Engineer: The target is a 4'-phosphopantetheinyl transferase superfamily protein from Chloroflexota.

Target sequence: MIHWLTQTAAAHPDLVLGLSPAGLLTAAEEARFVALHTDKRRRDWLLGRWTAKHLLQQVIAGKIGIPPSLQTITIHNQLNGAPVARYLHPEEETPSPIPDQFTLSISHAGEYAFCALVEQPDWPMGADIEQITPRAAAFVSDYFTPPEQELLRQSPPPFYDMMVTAMWSAKEATLKALQLGLTVDTRAVTCLIAPVHNYPRTWTPFTVELDEGLLVGRLPAHLAAKSNFHRGVLRTALTGWWQMIPGYVLTIVAAPQMGTNSAAVAQ

Starting minibinder sequence: EKEKFEKIIYELAEEFEDYIDDFNDEDRVKVYKLFFKFYEKYDETIGDGDDDDLLEDFKKKLRAALKDLIEKIEKEKK

Structure prediction before any mutation:
């Protein structure tokens, strides 16, 4: 199960002011917050932590019947920058039905934070939000694969900018799921999002293809052990889902055996 | 070996995160391309092993290139 949530600063008056709401951050997280250099980075970071912790709180409350304190939820960045969520459960819950570590992905665009959560540690999963804007033709020709460019050429004109945004967001989410975003060519990933004739307002699945030659020896052990390459391409390691909200695209990419369901109410 | 170069890439991405996060996706991809090119360049130095001087040289050159790219992107916005 992949849980997700989007929010803006309107979720709490202190977020609008760029201030940390009471009870949100631990002392270590507060130290990280005050060390951030720009007001925009502080606001985005804070909204991301708010959204992620409330998502985790909702998931835990659904399992044990009461919301835990946000102080028992911590978010820490790994050396590669990927966030990890931990839950410090009371000793009374031992053994607990709640794991003490979760896979988390956080993304920001415009005024939104978007978070996705898996109830297992170290699960390949990435989430991304992007604003729908026109992009130069060179952006498509330089950074998208030939199959992606062909699907974009088939898109009806009113949906073209949304589809470019969706495929780019899908490629970003895929690289996050692989934890490879800064050390691979973006064309190692092909996201096959079919042309649409309306604005998808529910999670719509898409196929992800991974280039064997560009990714050999680079896949996470979980995916590498179950990989079944065919003609230099892996199609079964990851699945994607996308939808639109007004002005933005949301994408999630994850390893199989996880269904995509909304566990949280947006906004 | 490769892990050490990757660690440096992620450290520099974090160091400049405040700028990179503000970029639109067309500008961010220029930064991704810079990181990938540097990663490829040092991937070809197989056999030079664990030279600390090589890692420090890599970090210095990548930081300088990244600063130049960010300044160029920001000037074009203004």
């Amino acid at each position: 199960m992949i849980h997700w949530l989007t929010q803006t600063a309107a979720a709490h008056p202190d977020l609008v002011l760029g201030l940390s709401p009471a009870g949100l951050l631990t002392a270590a997280e507060e130290a990280r917050f005050v060390a951030l250099h720009t007001d925009k980075r502080r606001r985005d970071w804070l909204l991301g932590r708010w959204t992620a912790k409330h998502l985790l709180q909702q998931v835990i409350a659904g399992k044990i019947g009461i919301p835990p304190s946000l102080q028992t939820i911590t978010i820490h960045n790994q050396l590669n920058g990927a966030p990890v969520a931990r839950y410090l459960h009371p000793e009374e819950e031992t053994p607990s039905p709640i794991p003490d570590q979760f896979t988390l992905s956080i993304s920001h665009a415009g005024e939104y934070a978007f978070c996705a959560l898996v109830e297992q540690p170290d699960w390949p999963m990435g989430a991304d939000i992007e604003q729908i804007t026109p992009r130069a033709a060179a952006f498509v020709s330089d950074y998208f694969t030939p199959p992606e460019q062909e699907l974009l050429r088939q898109s009806p004109p009113p949906f073209y900018d949304m589809m470019v945004t969706a495929m780019w967001s899908a490629k970003e989410a895929t690289l996050k799921a692989l934890q490879l975003g800064l050390t691979v060519d973006t064309r190692a990933v092909t996201c096959l999002i079919a042309p649409v004739h309306n604005y998808p307002r529910t999670w719509t699945p898409f196929t992800v293809e991974l280039d064997e030659g560009l990714l050999v020896g680079r896949l996470p052990a979980h995916l590498a052990a179950k990989s079944n390459f065919h003609r230099g391409v892996l199609r079964t390691a990851l699945t994607g889902w996308w939808q639109m909200i007004p002005g933005y695209v949301l994408t999630i990419v994850a390893a199989p055996q996880m269904g995509t369901n909304s566990a949280a109410v947006a906004q | 070996e490769k892990e050490k170069f990757e660690k440096i890439i992620y450290e520099l991405a974090e160091e400049f995160e405040d700028y990179i996060d503000d970029f639109n996706d067309e500008d961010r991809v220029k930064v991704y391309k810079l990181f990938f090119k540097f990663y490829e360049k040092y991937d070809e130095t197989i056999g030079d092993g664990d030279d600390d001087d090589l890692l420090e040289d890599f970090k210095k050159k990548l930081r300088a290139a990244l600063k130049d790219l960010i300044e160029k992107i920001e000037k074009e916005k203004k």

Analyst: All structures and binding effects here are computational predictions, not measurements.

Engineer: What happens with alanine in place of Val29, in the binder's second helix?

Analyst: The design is predicted to bind better. Alanine sits against the same target aromatics as valine: Phe139, Tyr143 and Trp168. Binder Tyr32 now reaches Trp168 and binder Lys33 reaches Tyr143, though binder Tyr10 loses a hydrogen bond to the target's Gln179 backbone. The smaller side chain may let the helix settle closer. This becomes the parent sequence, on which new swaps are made.

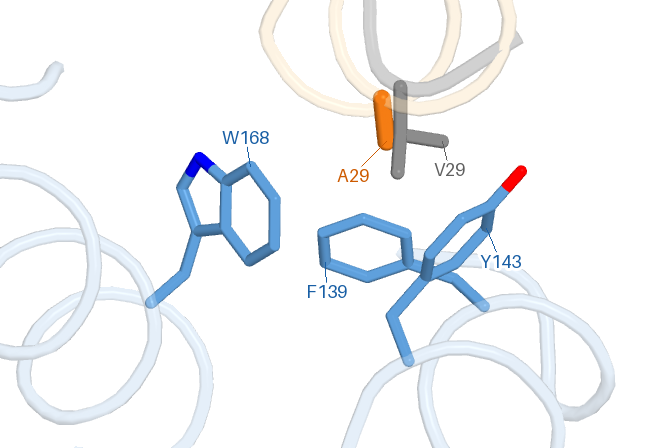
Alanine (orange) in place of binder Val29 (gray), with target Phe139, Tyr143 and Trp168 in blue. Each close-up shows one of several predicted models, with close polar atoms joined by dashes; a bond that most other predictions lack is treated as absent in the text.

Engineer: And asparagine in place of Tyr10, in the first helix?

Analyst: The modelled interaction gets weaker. Tyrosine lies against target Leu79, Asn80 and Leu182, whereas asparagine reaches only Asn80. Binder Lys7 also loses Leu79. A short polar amide probably cannot cover those leucines as the ring does, so tyrosine stays.

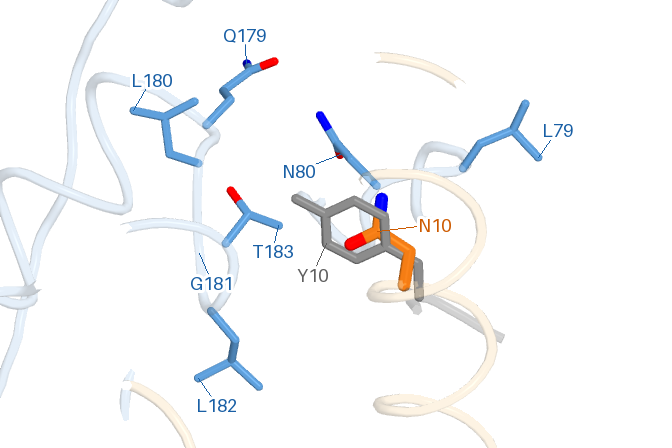
Asparagine in place of binder Tyr10, near target Leu79, Asn80 and Leu182.

Engineer: What about leucine in place of Asp18, further along that helix?

Analyst: The predicted effect is strongly negative. Aspartate rests against target His37 and Arg41, hydrogen bonding to the histidine's backbone and forming a salt bridge with the arginine. Leucine touches only target Thr38. Its hydrocarbon side chain can make neither polar interaction, which likely explains the loss. The swap is dropped.

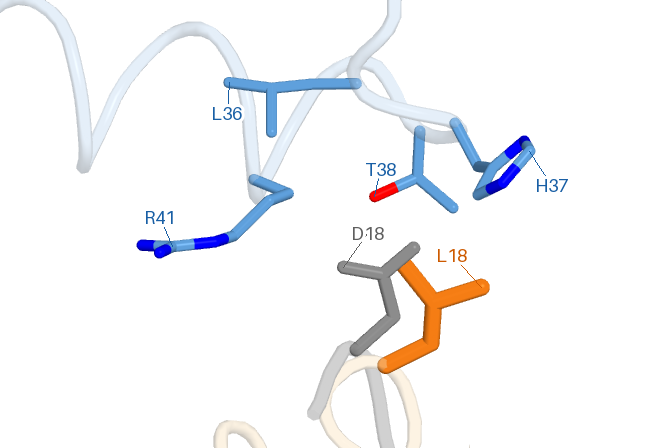
Leucine in place of binder Asp18, near target His37, Thr38 and Arg41.

Engineer: How does tyrosine in place of Glu14 fare, also in the first helix?

Analyst: Predicted binding is about the same. Glutamate's salt bridge with target Arg32 gives way to tyrosine packing against that arginine. One kind of contact may compensate for the other, and the parent sequence keeps glutamate.

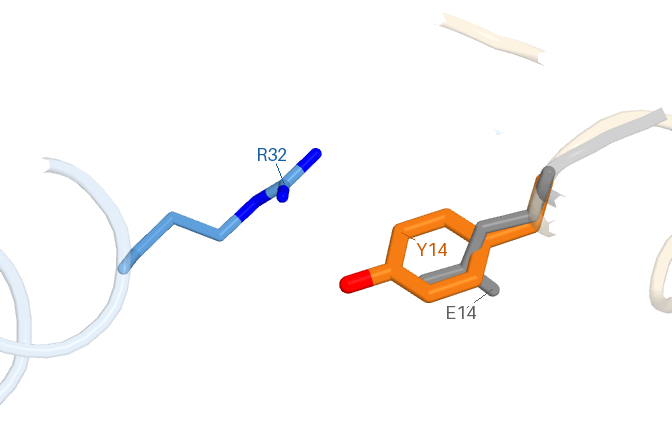
Tyrosine in place of binder Glu14, beside target Arg32.

Engineer: In the second helix, what does asparagine in place of Phe36 do?

Analyst: That design is predicted to bind worse. Phenylalanine spans target Thr183, Val184 and Asp185. Asparagine loses Thr183, and binder Tyr32 comes away from target Trp168. This stretch seems to suit a broad ring more than a small amide, so the swap is not kept.

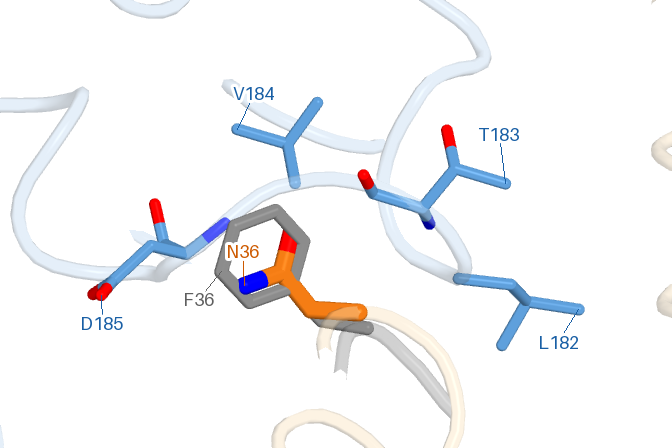
Asparagine in place of binder Phe36, near target Thr183, Val184 and Asp185.

Engineer: And leucine in place of Ile9, in the first helix?

Analyst: The modelled interaction is essentially unchanged. Both side chains touch target Leu182, which apparently accepts either hydrophobic shape. Elsewhere, binder Glu6 gains contact with target Thr183 while binder Tyr32 loses Leu182. Isoleucine stays.

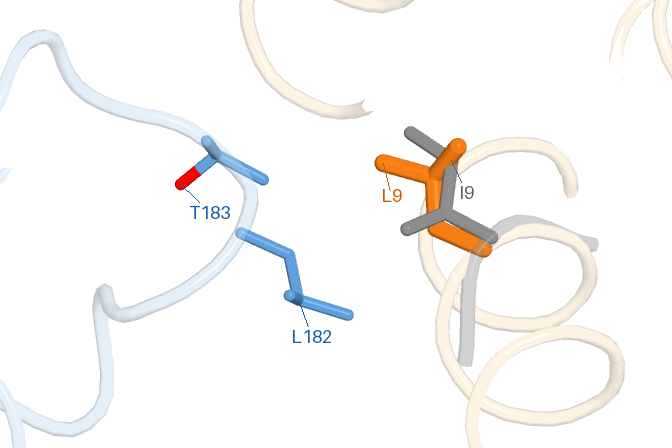
Leucine in place of binder Ile9, near target Leu182 and Thr183.

Engineer: This round has serine in place of Asp18. What is the effect?

Analyst: The predicted effect is negative. Serine only grazes target Thr38, giving up the hydrogen bond to His37 and the salt bridge with Arg41. Binder Arg28 also loses its salt bridge with target Glu172. The penalty is milder than with leucine, perhaps because serine is small and polar, but it lacks aspartate's reach and charge. Asp18 remains.

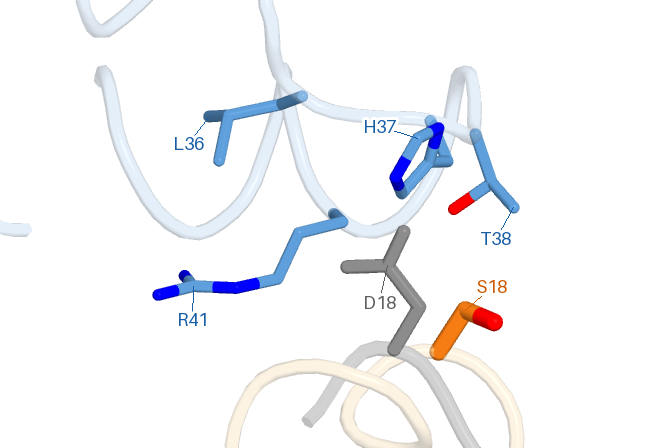
Serine in place of binder Asp18, near target His37, Thr38 and Arg41.

Engineer: What about valine in place of Lys33, in the second helix?

Analyst: The modelled interaction weakens, so lysine stays. Both residues touch target Tyr143, so that contact alone does not explain it. Binder Asp25 now lies near the similarly charged target Glu172, although binder Asp22 moves away from target Asp44. Valine's branching near the backbone is also less suited to a helix and may contribute.

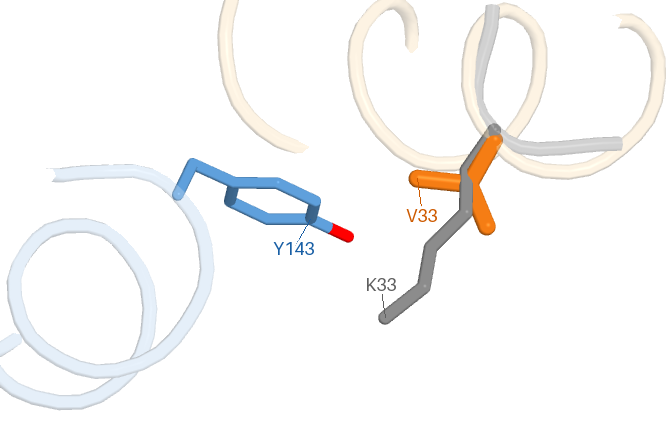
Valine in place of binder Lys33, beside target Tyr143.

Engineer: How does leucine in place of Tyr10 compare with the parent sequence?

Analyst: It is predicted to bind much worse and is set aside. Leucine keeps target Asn80 and Leu182, but neither it nor binder Lys7 reaches target Leu79. Both replacements for Tyr10 lose Leu79, suggesting that the ring's reach matters. The contacts do not explain why leucine fares worse than asparagine.

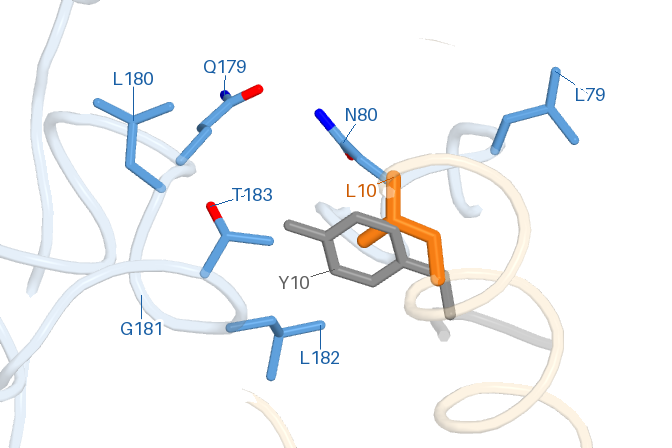
Leucine in place of binder Tyr10, near target Leu79, Asn80 and Leu182.

Engineer: And arginine in place of Phe36?

Analyst: The modelled interaction gets far weaker. Arginine forms a salt bridge with target Asp185 but gives up the ring's packing against Thr183 and Val184. An ion pair, which must compete with water, apparently cannot make up for that lost coverage. The parent sequence is unchanged.

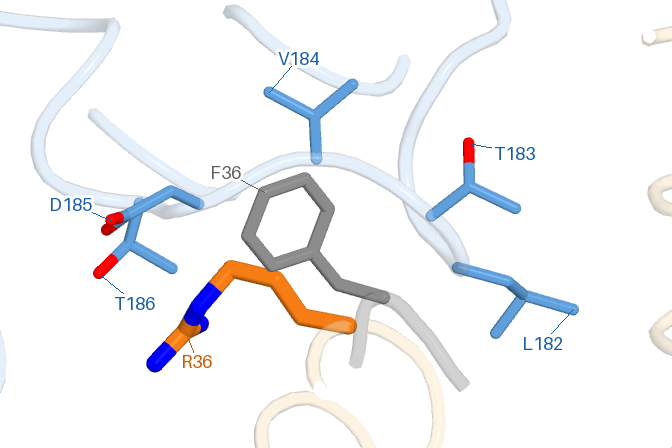
Arginine in place of binder Phe36, near target Thr183, Val184 and Asp185.

Engineer: What does aspartate in place of Glu6 do, early in the first helix?

Analyst: Its predicted effect is negative. Glutamate forms a salt bridge with target Arg218, while aspartate merely brushes target Thr183. Binder Phe36 also loses its contact with Thr183. The charge is the same, but a side chain shorter by one carbon probably cannot reach the arginine. Glutamate is retained.

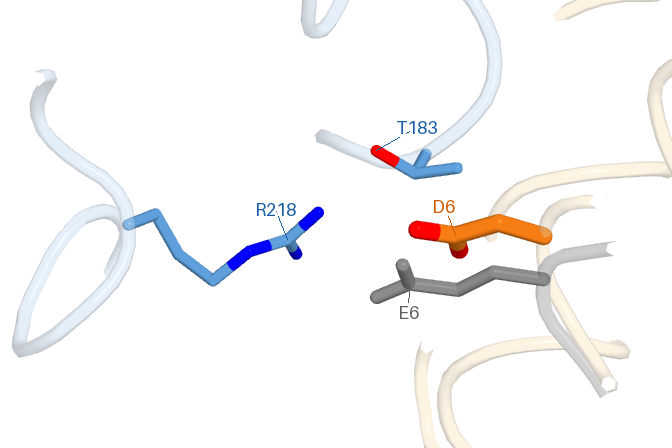
Aspartate in place of binder Glu6, with target Thr183 and Arg218.

Engineer: Back in the second helix, what about glycine in place of Ala29?

Analyst: The design is predicted to bind far worse. Glycine makes a backbone hydrogen bond to target Tyr143, but alanine's packing against Phe139, Tyr143 and Trp168 disappears. Those rings seem to favor a small side chain over none at all, and glycine may also loosen the helix. Alanine stays.

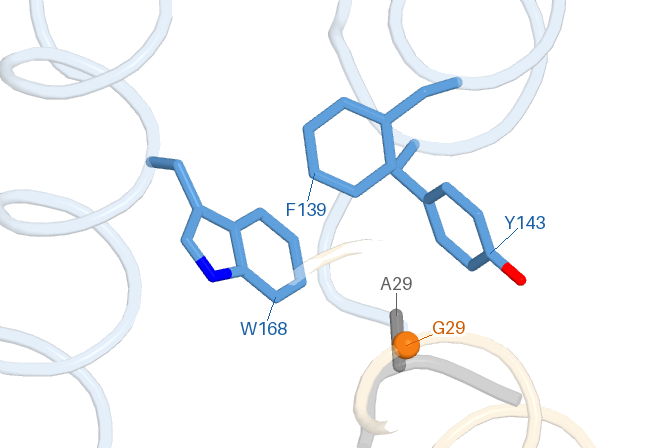
Glycine in place of binder Ala29, with target Phe139, Tyr143 and Trp168.

Engineer: And alanine in place of Asp25, a helical turn earlier?

Analyst: The modelled interaction gets stronger. Aspartate forms a salt bridge with target Arg135, but also sits close to the negatively charged target Glu130. Alanine removes both interactions and keeps the contact with target Trp168. Relief from repulsion plausibly outweighs the lost bridge. This swap joins Ala29 in the parent sequence.

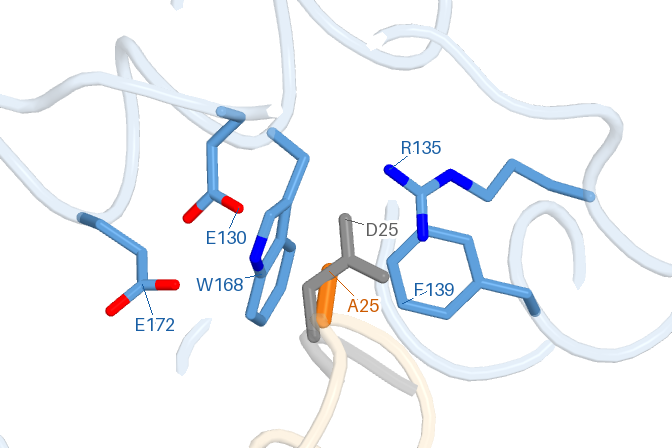
Alanine in place of binder Asp25, near target Glu130, Arg135 and Trp168.

Engineer: What happens with tyrosine in place of Phe36?

Analyst: The predicted effect is positive, and the swap is carried forward. Tyrosine preserves the ring's contacts with target Thr183, Val184 and Asp185, and adds a hydrogen bond to Asp185. Unlike asparagine or arginine, it supplies a polar group without sacrificing packing, which is the likely advantage.

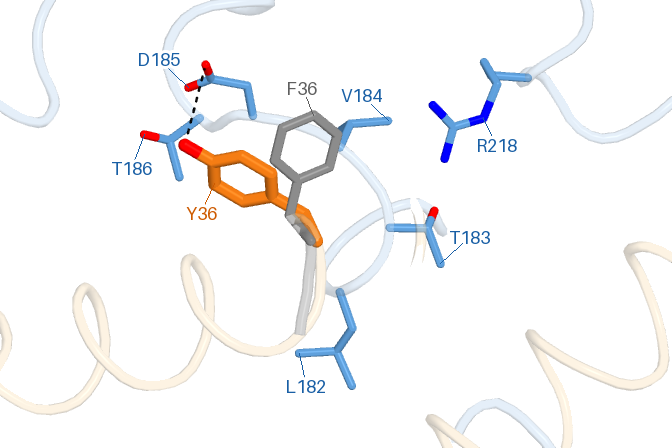
Tyrosine in place of binder Phe36, near target Thr183, Val184 and Asp185.

Engineer: And leucine in place of Thr45, further along the second helix?

Analyst: Predicted binding hardly changes. Neither residue makes lasting contact with the target, so the added hydrophobic surface probably has nothing there to engage. Binder Tyr39 loses contact with target Arg218 at no evident cost. Threonine stays.

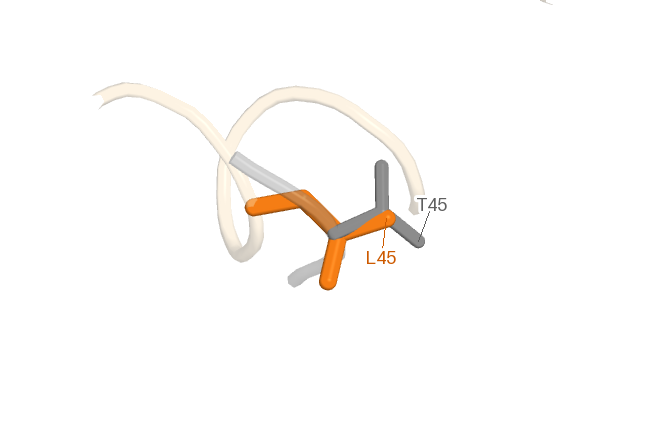
Leucine in place of binder Thr45, with no target residue close enough to show.

Engineer: Which design is best overall?

Analyst: The one with alanine in place of both Asp25 and Val29, and tyrosine in place of Phe36. It is predicted to bind far better than the starting design, and its interface is modelled with confidence.

Final sequence: EKEKFEKIIYELAEEFEDYIDDFNAEDRAKVYKLFYKFYEKYDETIGDGDDDDLLEDFKKKLRAALKDLIEKIEKEKK

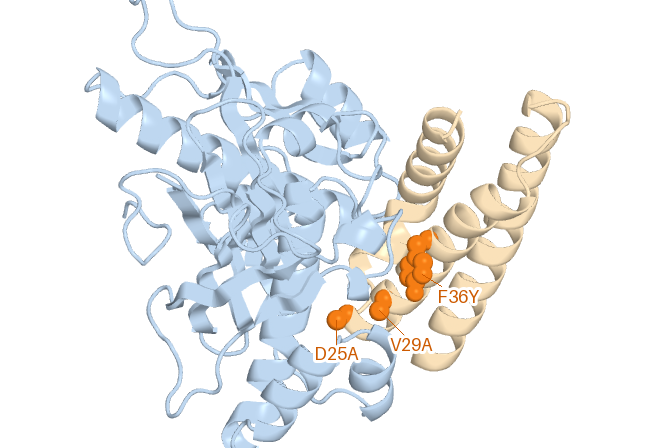
The final complex, with the target pale blue, the binder pale orange, and binder Ala25, Ala29 and Tyr36 side chains as orange spheres.

Engineer: What does this target want from a binder?

Analyst: The predictions favor aromatic rings on the target's loops: binder Tyr10 across Leu79, Asn80 and Leu182, and binder Tyr36 along Thr183 to Asp185. They favor alanine at binder position 29, facing the target's aromatic cluster, and at position 25, near target Trp168 and Glu130. Binder position 33 prefers lysine to valine, while position 9 accepts isoleucine or leucine against target Leu182.

Acidic residues on the first helix suit the target's basic patch. In the final model, binder Glu17 and Asp21 pair with target Arg41, and binder Asp22 with target Lys40, though no swap tests them. Binder Asp18 and Glu6 are favored over their replacements, although the final model does not retain their earlier salt bridges.

The predictions argue against trading away the rings at binder positions 10 and 36, even for a salt bridge at 36. They also disfavor removing the acid at 18, shortening it at 6, shrinking position 29 to glycine, or placing a negative charge beside target Glu130.